User: How does a nanobody grip a site where exposed strands and proline-rich loops mix greasy side chains with polar groups and a lysine?

Advisor: It has to cover nonpolar surface while leaving polar groups paired or solvated. The target here is a MoaF-like domain-containing protein from Actinomycetes. All structures and binding effects are computed estimates that experiments would have to confirm.

User: These are the sequences, numbered sequentially rather than by an antibody scheme.

Target: MTGNGFAPPPQNDKIGGPSTTELAGTVIEYTYSTGNRYRMEFDPQTLTFHLLEGSAPPHTVTLPYRARLIRCELYLVTWIVKPGIHVTLLVDLAERLVHVSAMMPPNQWEFFDLGHISVVQLPEESHL

Starting nanobody, the first parent sequence: EVQLVESGGGLVQAGGSLRLSCVASGITIDDNLLAWYRQPPGNERDWVATIFWEFTNYADSVKGRFTVSRDNAKNTLYLQMNSLEPEDTATYYCWDYDYDIWGQGTLVTVSS

Predicted structure:
């Protein structure tokens, strides 16, 4: 019985390998070569993205994601929109790049591009 | 053949409520990313709310007053608008991101 609203696909602990939530509290803004500019905000189990400028009407979406730390400041991030449509990003905070490989609606066309990060906000450190 | 049709607009006094409907035909809206926009008279079209699965997002100006929902059995997207203000006066449009289609709009007028 589904009751939490986190993900469309069934949960499967054996898929995906080790994951991380350390992007939680991070905000990035980045622009693809298409001119589409996004703001992306990470929470532990969901992300929220905002299309700020581009060819589609501006909008905000929250959805569940998975992330894996590849190496310091480099993350693989993925989410599923629906069966056959998904997005994979390589978020490179060190080089301020976002690499995307996605199958997009309509007609499940391939989006393969490189975005440049213009804003990085990291989680505030909690110190006494 | 593929259409979104909004309804439920009209004249309402400030503080009142309306529920807008957006009925899809020729497609199913199931798990699509769906949104409401509005265009105030003489202004650009503004984003109002988005629904994807159980996740909803709202523009700051409507948060706490508007609720977006869907009924997949009726192939219908809804916008419940409460505590309406004169600034909510606009033509309201629904949008299906997956198919990139718009409805024709329904006019909401909020009088003071």
């Amino acid at each position: 019985m589904t009751g939490n609203g986190f993900a469309p696909p069934p949960q499967n602990d054996k898929i995906g390998g080790p994951s991380t939530t350390e992007l939680a509290g991070t905000v990035i803004e980045y622009t693809y070569s298409t001119g589409n500019r996004y703001r992306m905000e990470f929470d532990p189990q969901t992300l929220t993205f905002h299309l700020l400028e581009g060819s589609a009407p501006p909008h905000t979406v929250t959805l569940p994601y998975r992330a894996r730390l590849i190496r310091c400041e480099l993350y693989l991030v993925t989410w599923i929109v629906k069966p056959g449509i998904h997005v994979t990003l390589l978020v490179d905070l060190a080089e301020r790049l976002v690499h995307v490989s996605a199958m997009m609606p309509p007609n499940q066309w391939e989006f393969f591009d490189l975005g440049h990060i213009s804003v990085v906000q990291l989680p505030e450190e909690s110190h006494l | 053949e593929v259409q979104l049709v909004e309804s439920g607009g009209g004249l309402v006094q400030a503080g009142g409520s309306l529920r807008l409907s957006c009925v899809a035909s020729g497609i199913t809206i199931d798990d699509n990313l769906l949104a409401w926009y509005r265009q105030p008279p003489g202004n650009e079209r503004d984003w109002v709310a988005t629904i994807f699965w159980e996740f909803t997002n709202y523009a700051d100006s409507v948060k706490g007053r508007f609720t977006v929902s869907r009924d997949n059995a009726k192939n219908t997207l809804y916008l419940q608008m409460n505590s309406l203000e004169p600034e909510d006066t606009a033509t309201y449009y629904c949008w299906d991101y997956d198919y990139d289609i718009w409805g024709q709009g329904t006019l909401v007028t909020v009088s003071s």

In the nanobody's CDR3, Asp98 forms a salt bridge with target Lys82, while Asp100 has no steady contact. Would Asp98Val with Asp100Phe impair recognition?

Advisor: No, predicted recognition improves, and this becomes the parent sequence. Val98 rests against target Lys82 and Ile85, and Phe100 against Pro105 and Pro106. Covering nonpolar surface probably outweighs the lost salt bridge.

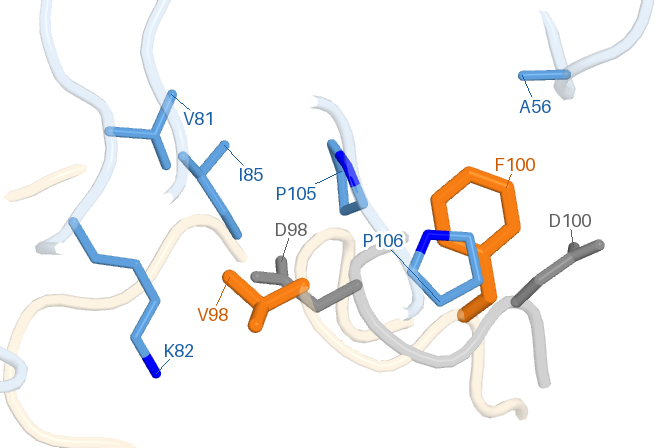
Asp98Val and Asp100Phe near target Lys82, Ile85, Pro105 and Pro106, with old side chains gray, new ones orange and target residues blue. Only one of the repeated predictions is pictured each time, with dashes for its possible hydrogen bonds; the text counts only contacts that most of the models share.

User: Asp30 in CDR1 touches target Asn4, and Trp95 in CDR3 touches Pro57. True or false: Asp30Leu with Trp95Tyr would outperform the parent sequence.

Advisor: False, it is predicted to underperform badly. Neither new residue keeps a steady contact. Tyrosine may be too small to reach the proline, though either replacement could be responsible.

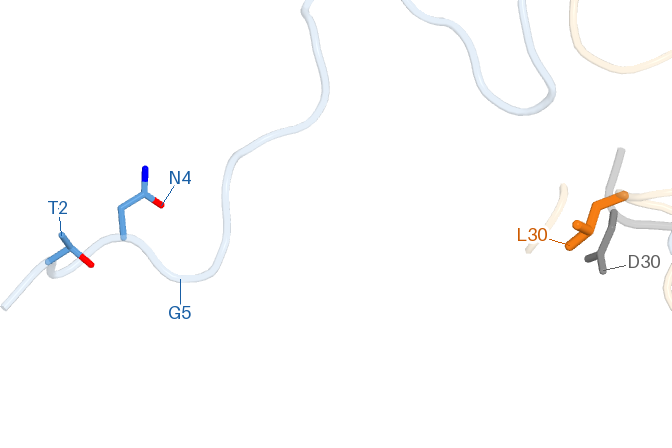
Asp30Leu beside target Thr2, Asn4 and Gly5.

User: Trp53 in CDR2 lies along target Gly5 to Ala7, hydrogen bonding to Phe6's backbone; Val98 meets Lys82 and Ile85. Judge Trp53Ile with Val98Ile: does binding drop?

Advisor: No, predicted binding holds steady, and the parent sequence stays. Ile98 keeps valine's partners, while Ile53 has no lasting contact, suggesting that the target's N-terminal segment is dispensable.

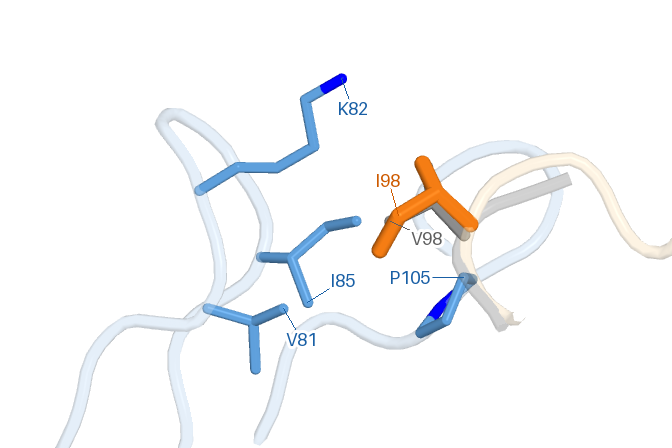
Val98Ile near target Val81, Lys82 and Ile85.

User: In CDR1, Asn32 grazes target Lys82 and Leu33 sits on Val61. Tell me if Asn32Tyr with Leu33Trp compromises binding.

Advisor: Yes, severely, in the prediction. Tyr32 leans on target Lys82, and Trp33 reaches Phe49, Val61 and Val81. The added contacts don't explain the loss, though two larger rings may crowd the interface.

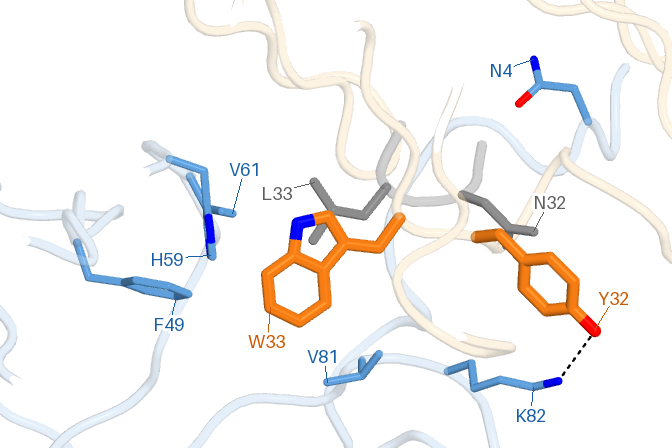
Leu33Trp and Asn32Tyr near target Phe49, Val61, Val81 and Lys82.

User: Thr28 in CDR1 only brushes target Asn4, as Asn32 does Lys82. Thr28Ser with Asn32Leu would impair recognition. True?

Advisor: True, predicted recognition is impaired. Neither new side chain holds a contact, and CDR2 loosens from target Phe6. Leucine may be nonpolar bulk with nothing to cover.

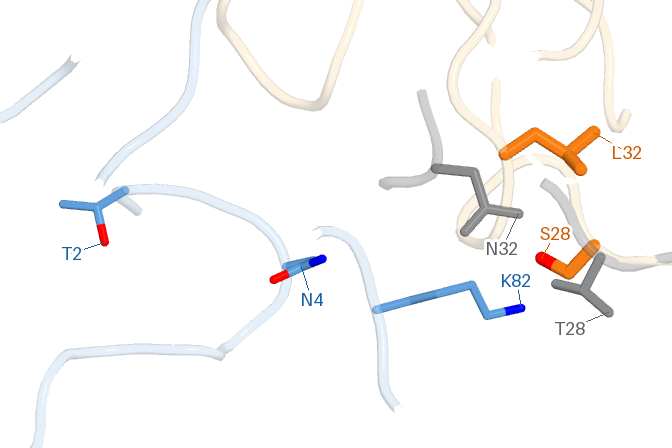
Thr28Ser and Asn32Leu near target Asn4 and Lys82.

User: Take Thr28Ser again, beside target Asn4, with Val98Leu, where valine meets Lys82 and Ile85. Would this mutant outperform the parent sequence?

Advisor: No, it is expected to underperform. Ser28 skims target Lys82, Leu98 shifts to Val81 and Pro105, and the binder's Tyr97 and Phe100 lose Pro105. Leucine may displace its neighbours, although Thr28Ser could contribute.

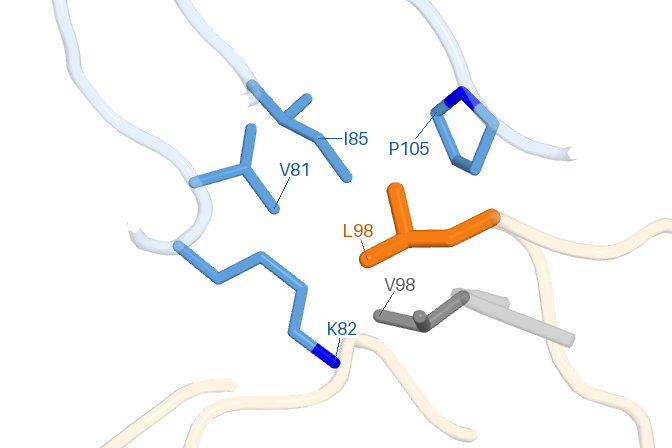
Val98Leu among target Val81, Lys82, Ile85 and Pro105.

User: Trp53 covers target Gly5 to Ala7, and Trp95 covers Pro57. Judge Trp53Met with Trp95Lys: does binding drop?

Advisor: Yes, predicted binding drops sharply, and no reliable pose emerges. Since Trp53 was replaceable earlier, suspicion falls on Lys95, which would put a charge where a broad ring met proline.

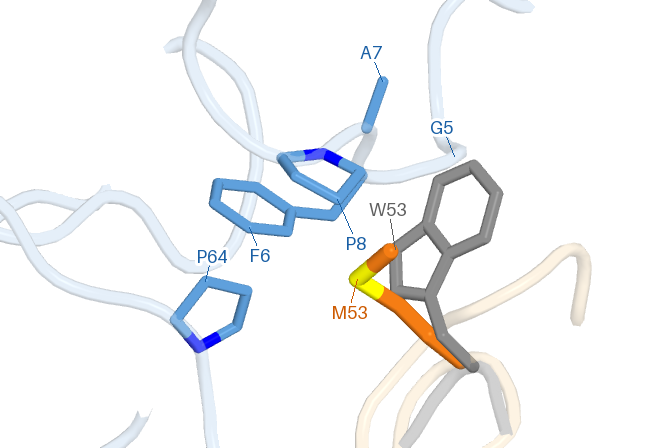
Trp53Met, laid onto the parent's pose, near target Gly5, Phe6 and Ala7.

User: Phe52 in CDR2 contacts target Phe6, Leu63 and Val81, next to Trp53 on the N-terminal segment. Does Phe52Tyr with Trp53Leu compromise binding?

Advisor: It doesn't; predicted binding strengthens, giving a new parent sequence. Tyr52 keeps target Leu63 and Val81 and hydrogen bonds to Val81's backbone. Both new residues touch Pro64, and the binder's Asp31 forms a salt bridge with Lys82. CDR2 apparently gains by settling onto the strands.

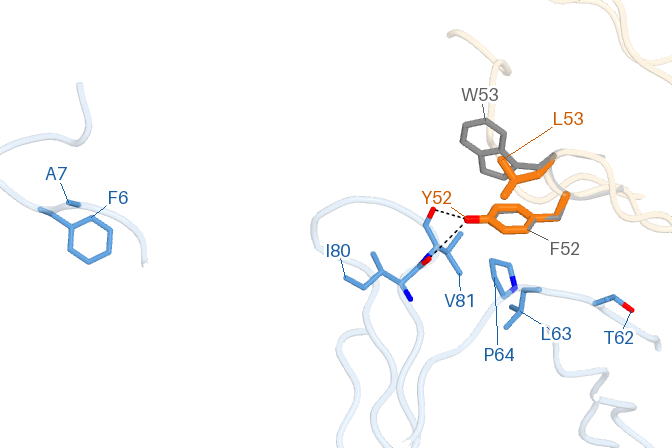
Phe52Tyr and Trp53Leu near target Phe6, Leu63, Pro64 and Val81.

User: Tyr52 now spans target Leu63, Pro64 and Val81, and Tyr97 in CDR3 rests on His59. Tyr52Ile with Tyr97Thr would impair recognition. True?

Advisor: True, predicted recognition suffers greatly, with no dependable pose. Shorter, branched side chains probably cannot fill the space of these rings.

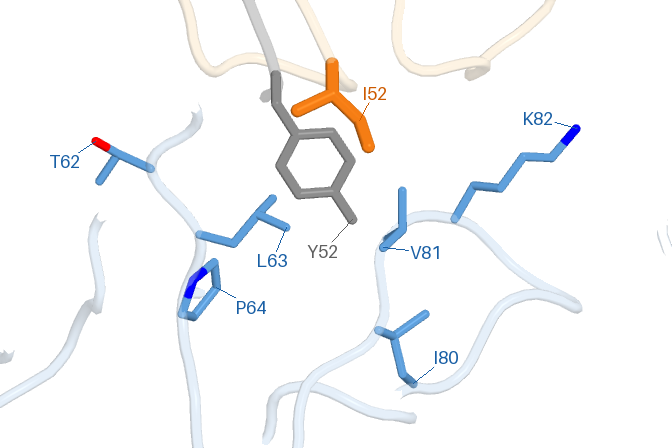
Tyr52Ile near target Leu63, Pro64 and Val81.

User: Thr50 in CDR2 hydrogen bonds to the backbone of target Thr60, and Tyr97 touches His59. True or false: Thr50Tyr with Tyr97Ala would outperform the parent sequence.

Advisor: False, it is predicted to fall far behind, and its placement is uncertain. Tyrosine may not fit so close to the strand, while alanine would leave target His59 uncovered.

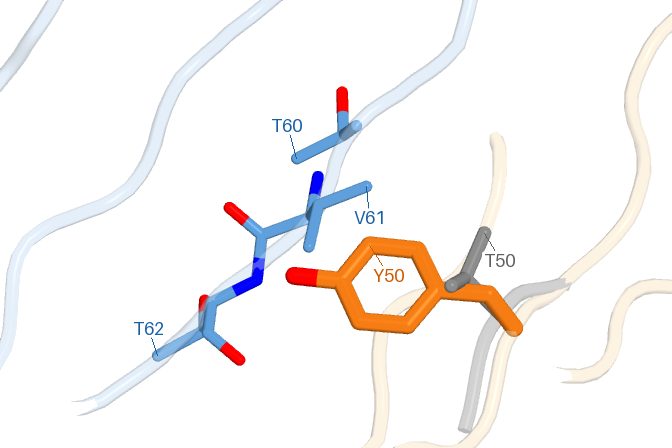
Thr50Tyr, laid onto the parent's pose, beside target Thr60, Val61 and Thr62.

User: Tyr97 lies against target His59, and Phe100 against Pro105 and Pro106. Judge Tyr97Met with Phe100Leu: does binding drop?

Advisor: No, predicted binding is about level, so the parent sequence remains. Met97 still reaches target His59 and Leu100 keeps Pro106. Sizeable nonpolar side chains seem able to stand in for both rings.

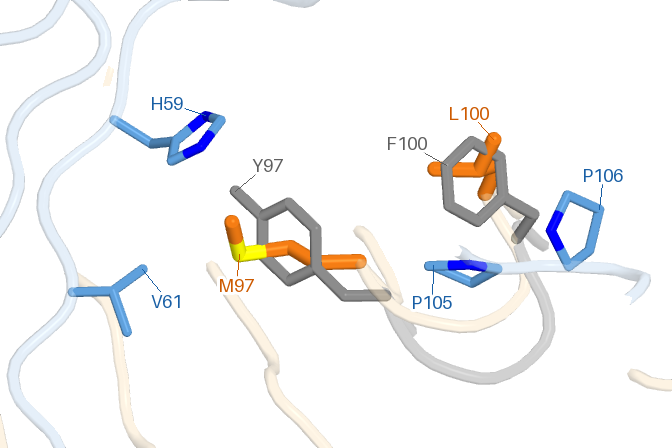
Tyr97Met and Phe100Leu near target His59, Pro105 and Pro106.

User: In this parent sequence, Asn32 hydrogen bonds to target Lys82, and Tyr97 meets His59. Tell me if Asn32His with Tyr97Ser compromises binding.

Advisor: Yes, predicted binding is heavily compromised. His32 preserves the hydrogen bond, but Ser97 leaves target His59 and merely grazes Pro105. As with threonine and alanine, a short residue at 97 is a plausible culprit.

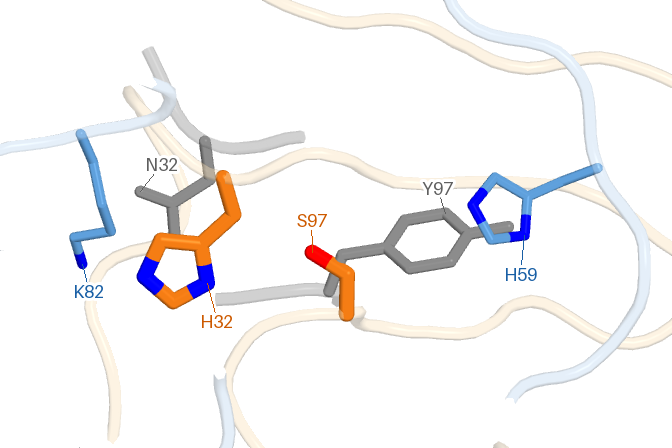
Tyr97Ser and Asn32His near target His59 and Lys82.

User: Asn32 and Val98 both contact target Lys82, with valine also on Ile85. Would Asn32Tyr with Val98Pro impair recognition?

Advisor: Yes, predicted recognition weakens. Tyr32 lies on target Lys82 and Pro83, and Pro98 on Ile85 and Pro105, but the binder's Phe100 loses Pro105 and Pro106. Proline's constrained backbone may reshape CDR3.

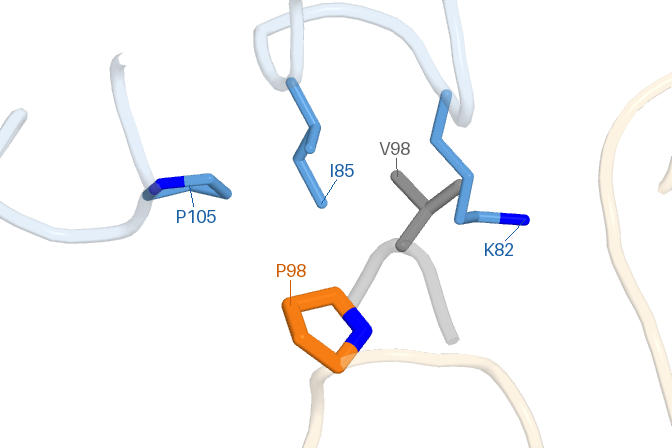
Val98Pro, with the old binder laid onto the new pose, near target Lys82, Ile85 and Pro105.

User: Leu33 touches target Val61, and Tyr52 touches Leu63, Pro64 and Val81. True or false: Leu33Tyr with Tyr52Asp would outperform the parent sequence.

Advisor: False, it is predicted to do far worse, without a trustworthy pose. Aspartate would bring charge to a greasy patch, and a ring at 33 may again be too bulky.

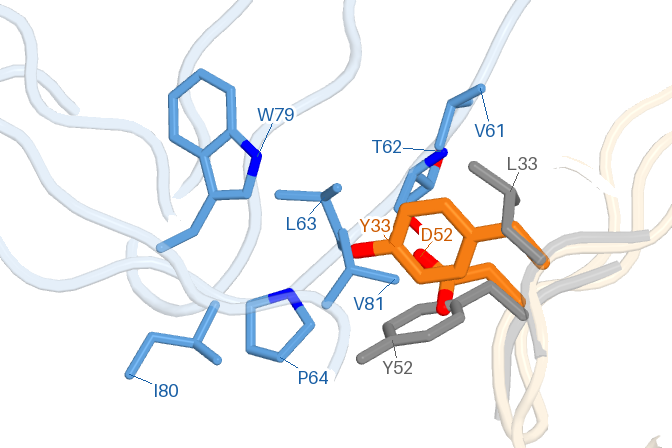
Tyr52Asp and Leu33Tyr, laid onto the parent's pose, near target Val61, Leu63 and Val81.

User: Judge Tyr52Trp, on the target's Leu63, Pro64 and Val81 patch, with Tyr97Met, on His59. Does binding drop?

Advisor: Yes, predicted binding drops. Both keep their partners, including the backbone hydrogen bond, though the binder's Leu53 loses target Pro64. Methionine was tolerated before, so tryptophan may be oversized, but the contacts say little.

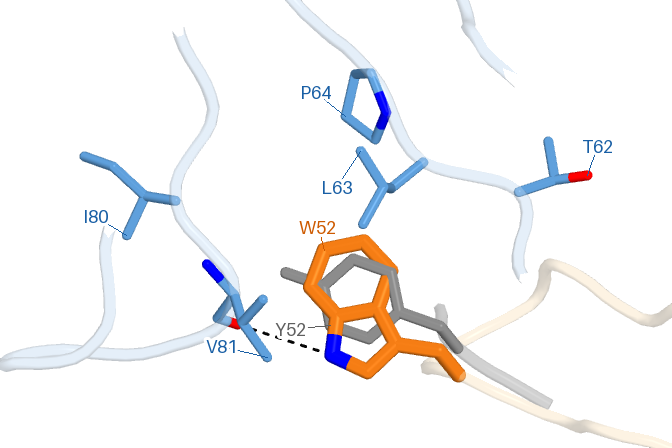
Tyr52Trp near target Leu63, Pro64 and Val81.

User: Asn32 hydrogen bonds to target Lys82, while Tyr99 in CDR3 has no steady partner. Tell me if Asn32Ser with Tyr99Asn compromises binding.

Advisor: It doesn't; predicted binding strengthens, and this mutant becomes the parent sequence. Neither new residue holds a contact. The binder's Leu33 and Val98 gain target Val81, while Val98 leaves Lys82 and Tyr52 loses its backbone hydrogen bond. The benefit seems indirect, perhaps from smaller side chains letting the loops settle.

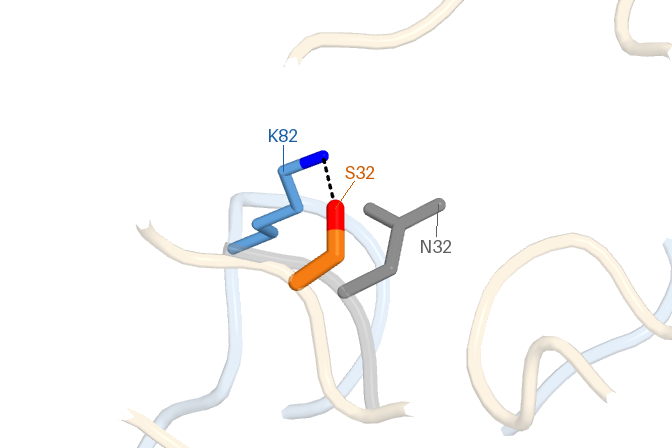
Asn32Ser beside target Lys82.

User: Tyr52 covers target Leu63, Pro64 and Val81, and Phe100 covers Pro105 and Pro106. Tyr52Phe with Phe100Asp would impair recognition. True?

Advisor: True, the predicted loss is large, and the pose changes. Phe52 now meets target Val81, Lys82, Ile85 and Met104, while Asp100 holds nothing. Phenylalanine served at 52 earlier, so losing the cover on the prolines is the likelier cause.

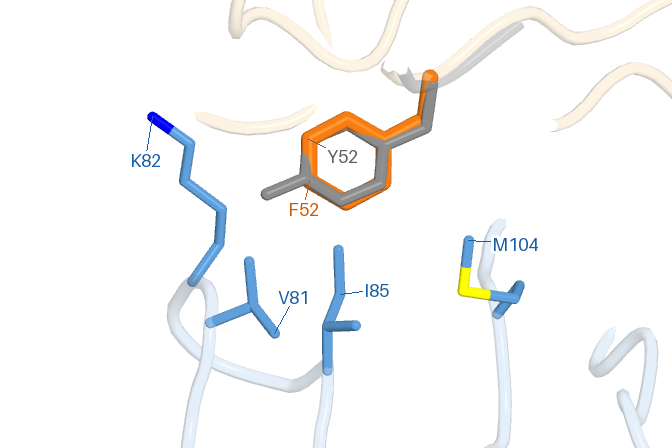
Tyr52Phe, with the old binder laid onto the new pose, near target Val81, Lys82, Ile85 and Met104.

User: Ser32 has no steady contact, and Val98 touches target Val81 and Ile85. Would Ser32Trp with Val98Ile outperform the parent sequence?

Advisor: No, it is predicted to underperform. Both contact target Lys82 and Ile98 keeps Ile85, but the binder's Leu33 and Ile98 are no longer on Val81. Isoleucine was tolerated earlier, which points toward bulk at 32.

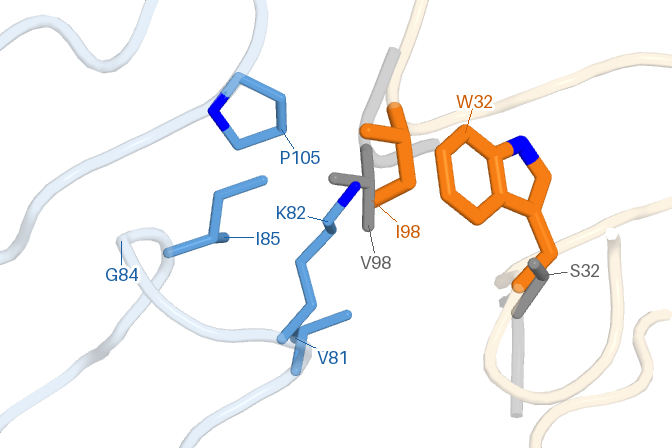
Val98Ile and Ser32Trp near target Val81, Lys82 and Ile85.

User: Which design comes out best overall?

Advisor: The one carrying Asn32Ser, Phe52Tyr, Trp53Leu, Asp98Val, Tyr99Asn and Asp100Phe. It is predicted to bind far better than the start, with a confidently modelled interface.

Its sequence: EVQLVESGGGLVQAGGSLRLSCVASGITIDDSLLAWYRQPPGNERDWVATIYLEFTNYADSVKGRFTVSRDNAKNTLYLQMNSLEPEDTATYYCWDYVNFIWGQGTLVTVSS

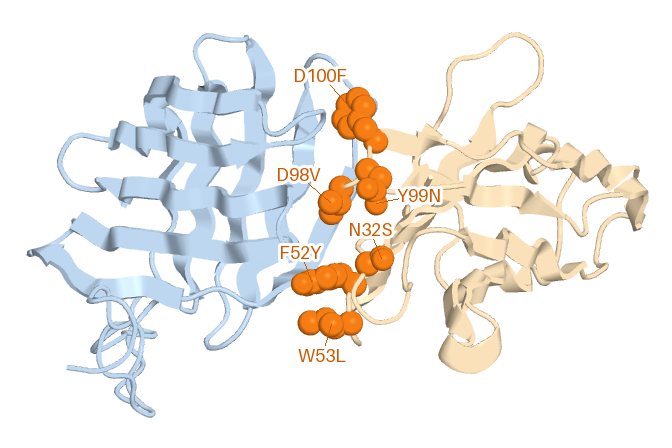
The final complex, target pale blue and binder pale orange, with side chains that differ from the start as orange spheres.

User: What does this target want from a binder?

Advisor: The predictions favor nonpolar cover over its strands and prolines: tyrosine at binder position 52 on target Leu63, Pro64 and Val81, leucine at 33 on Val61 and Val81, and valine at 98 on Val81 and Ile85. Position 97 suits tyrosine or methionine against target His59, and 100 suits phenylalanine or leucine at the Pro105 and Pro106 loop. The binder's Thr50 and Asn57 supply hydrogen bonds to target Thr60 and Thr62, flanked by its Tyr37, Trp47, Leu53 and Phe55.

The predictions also favor a small residue at 32 and keeping Trp95. They disfavor rings at 33 and 50, short side chains at 97, leucine or proline at 98, and charge at 52, 95 or 100. Because replacements came in pairs, each of these preferences is an inference.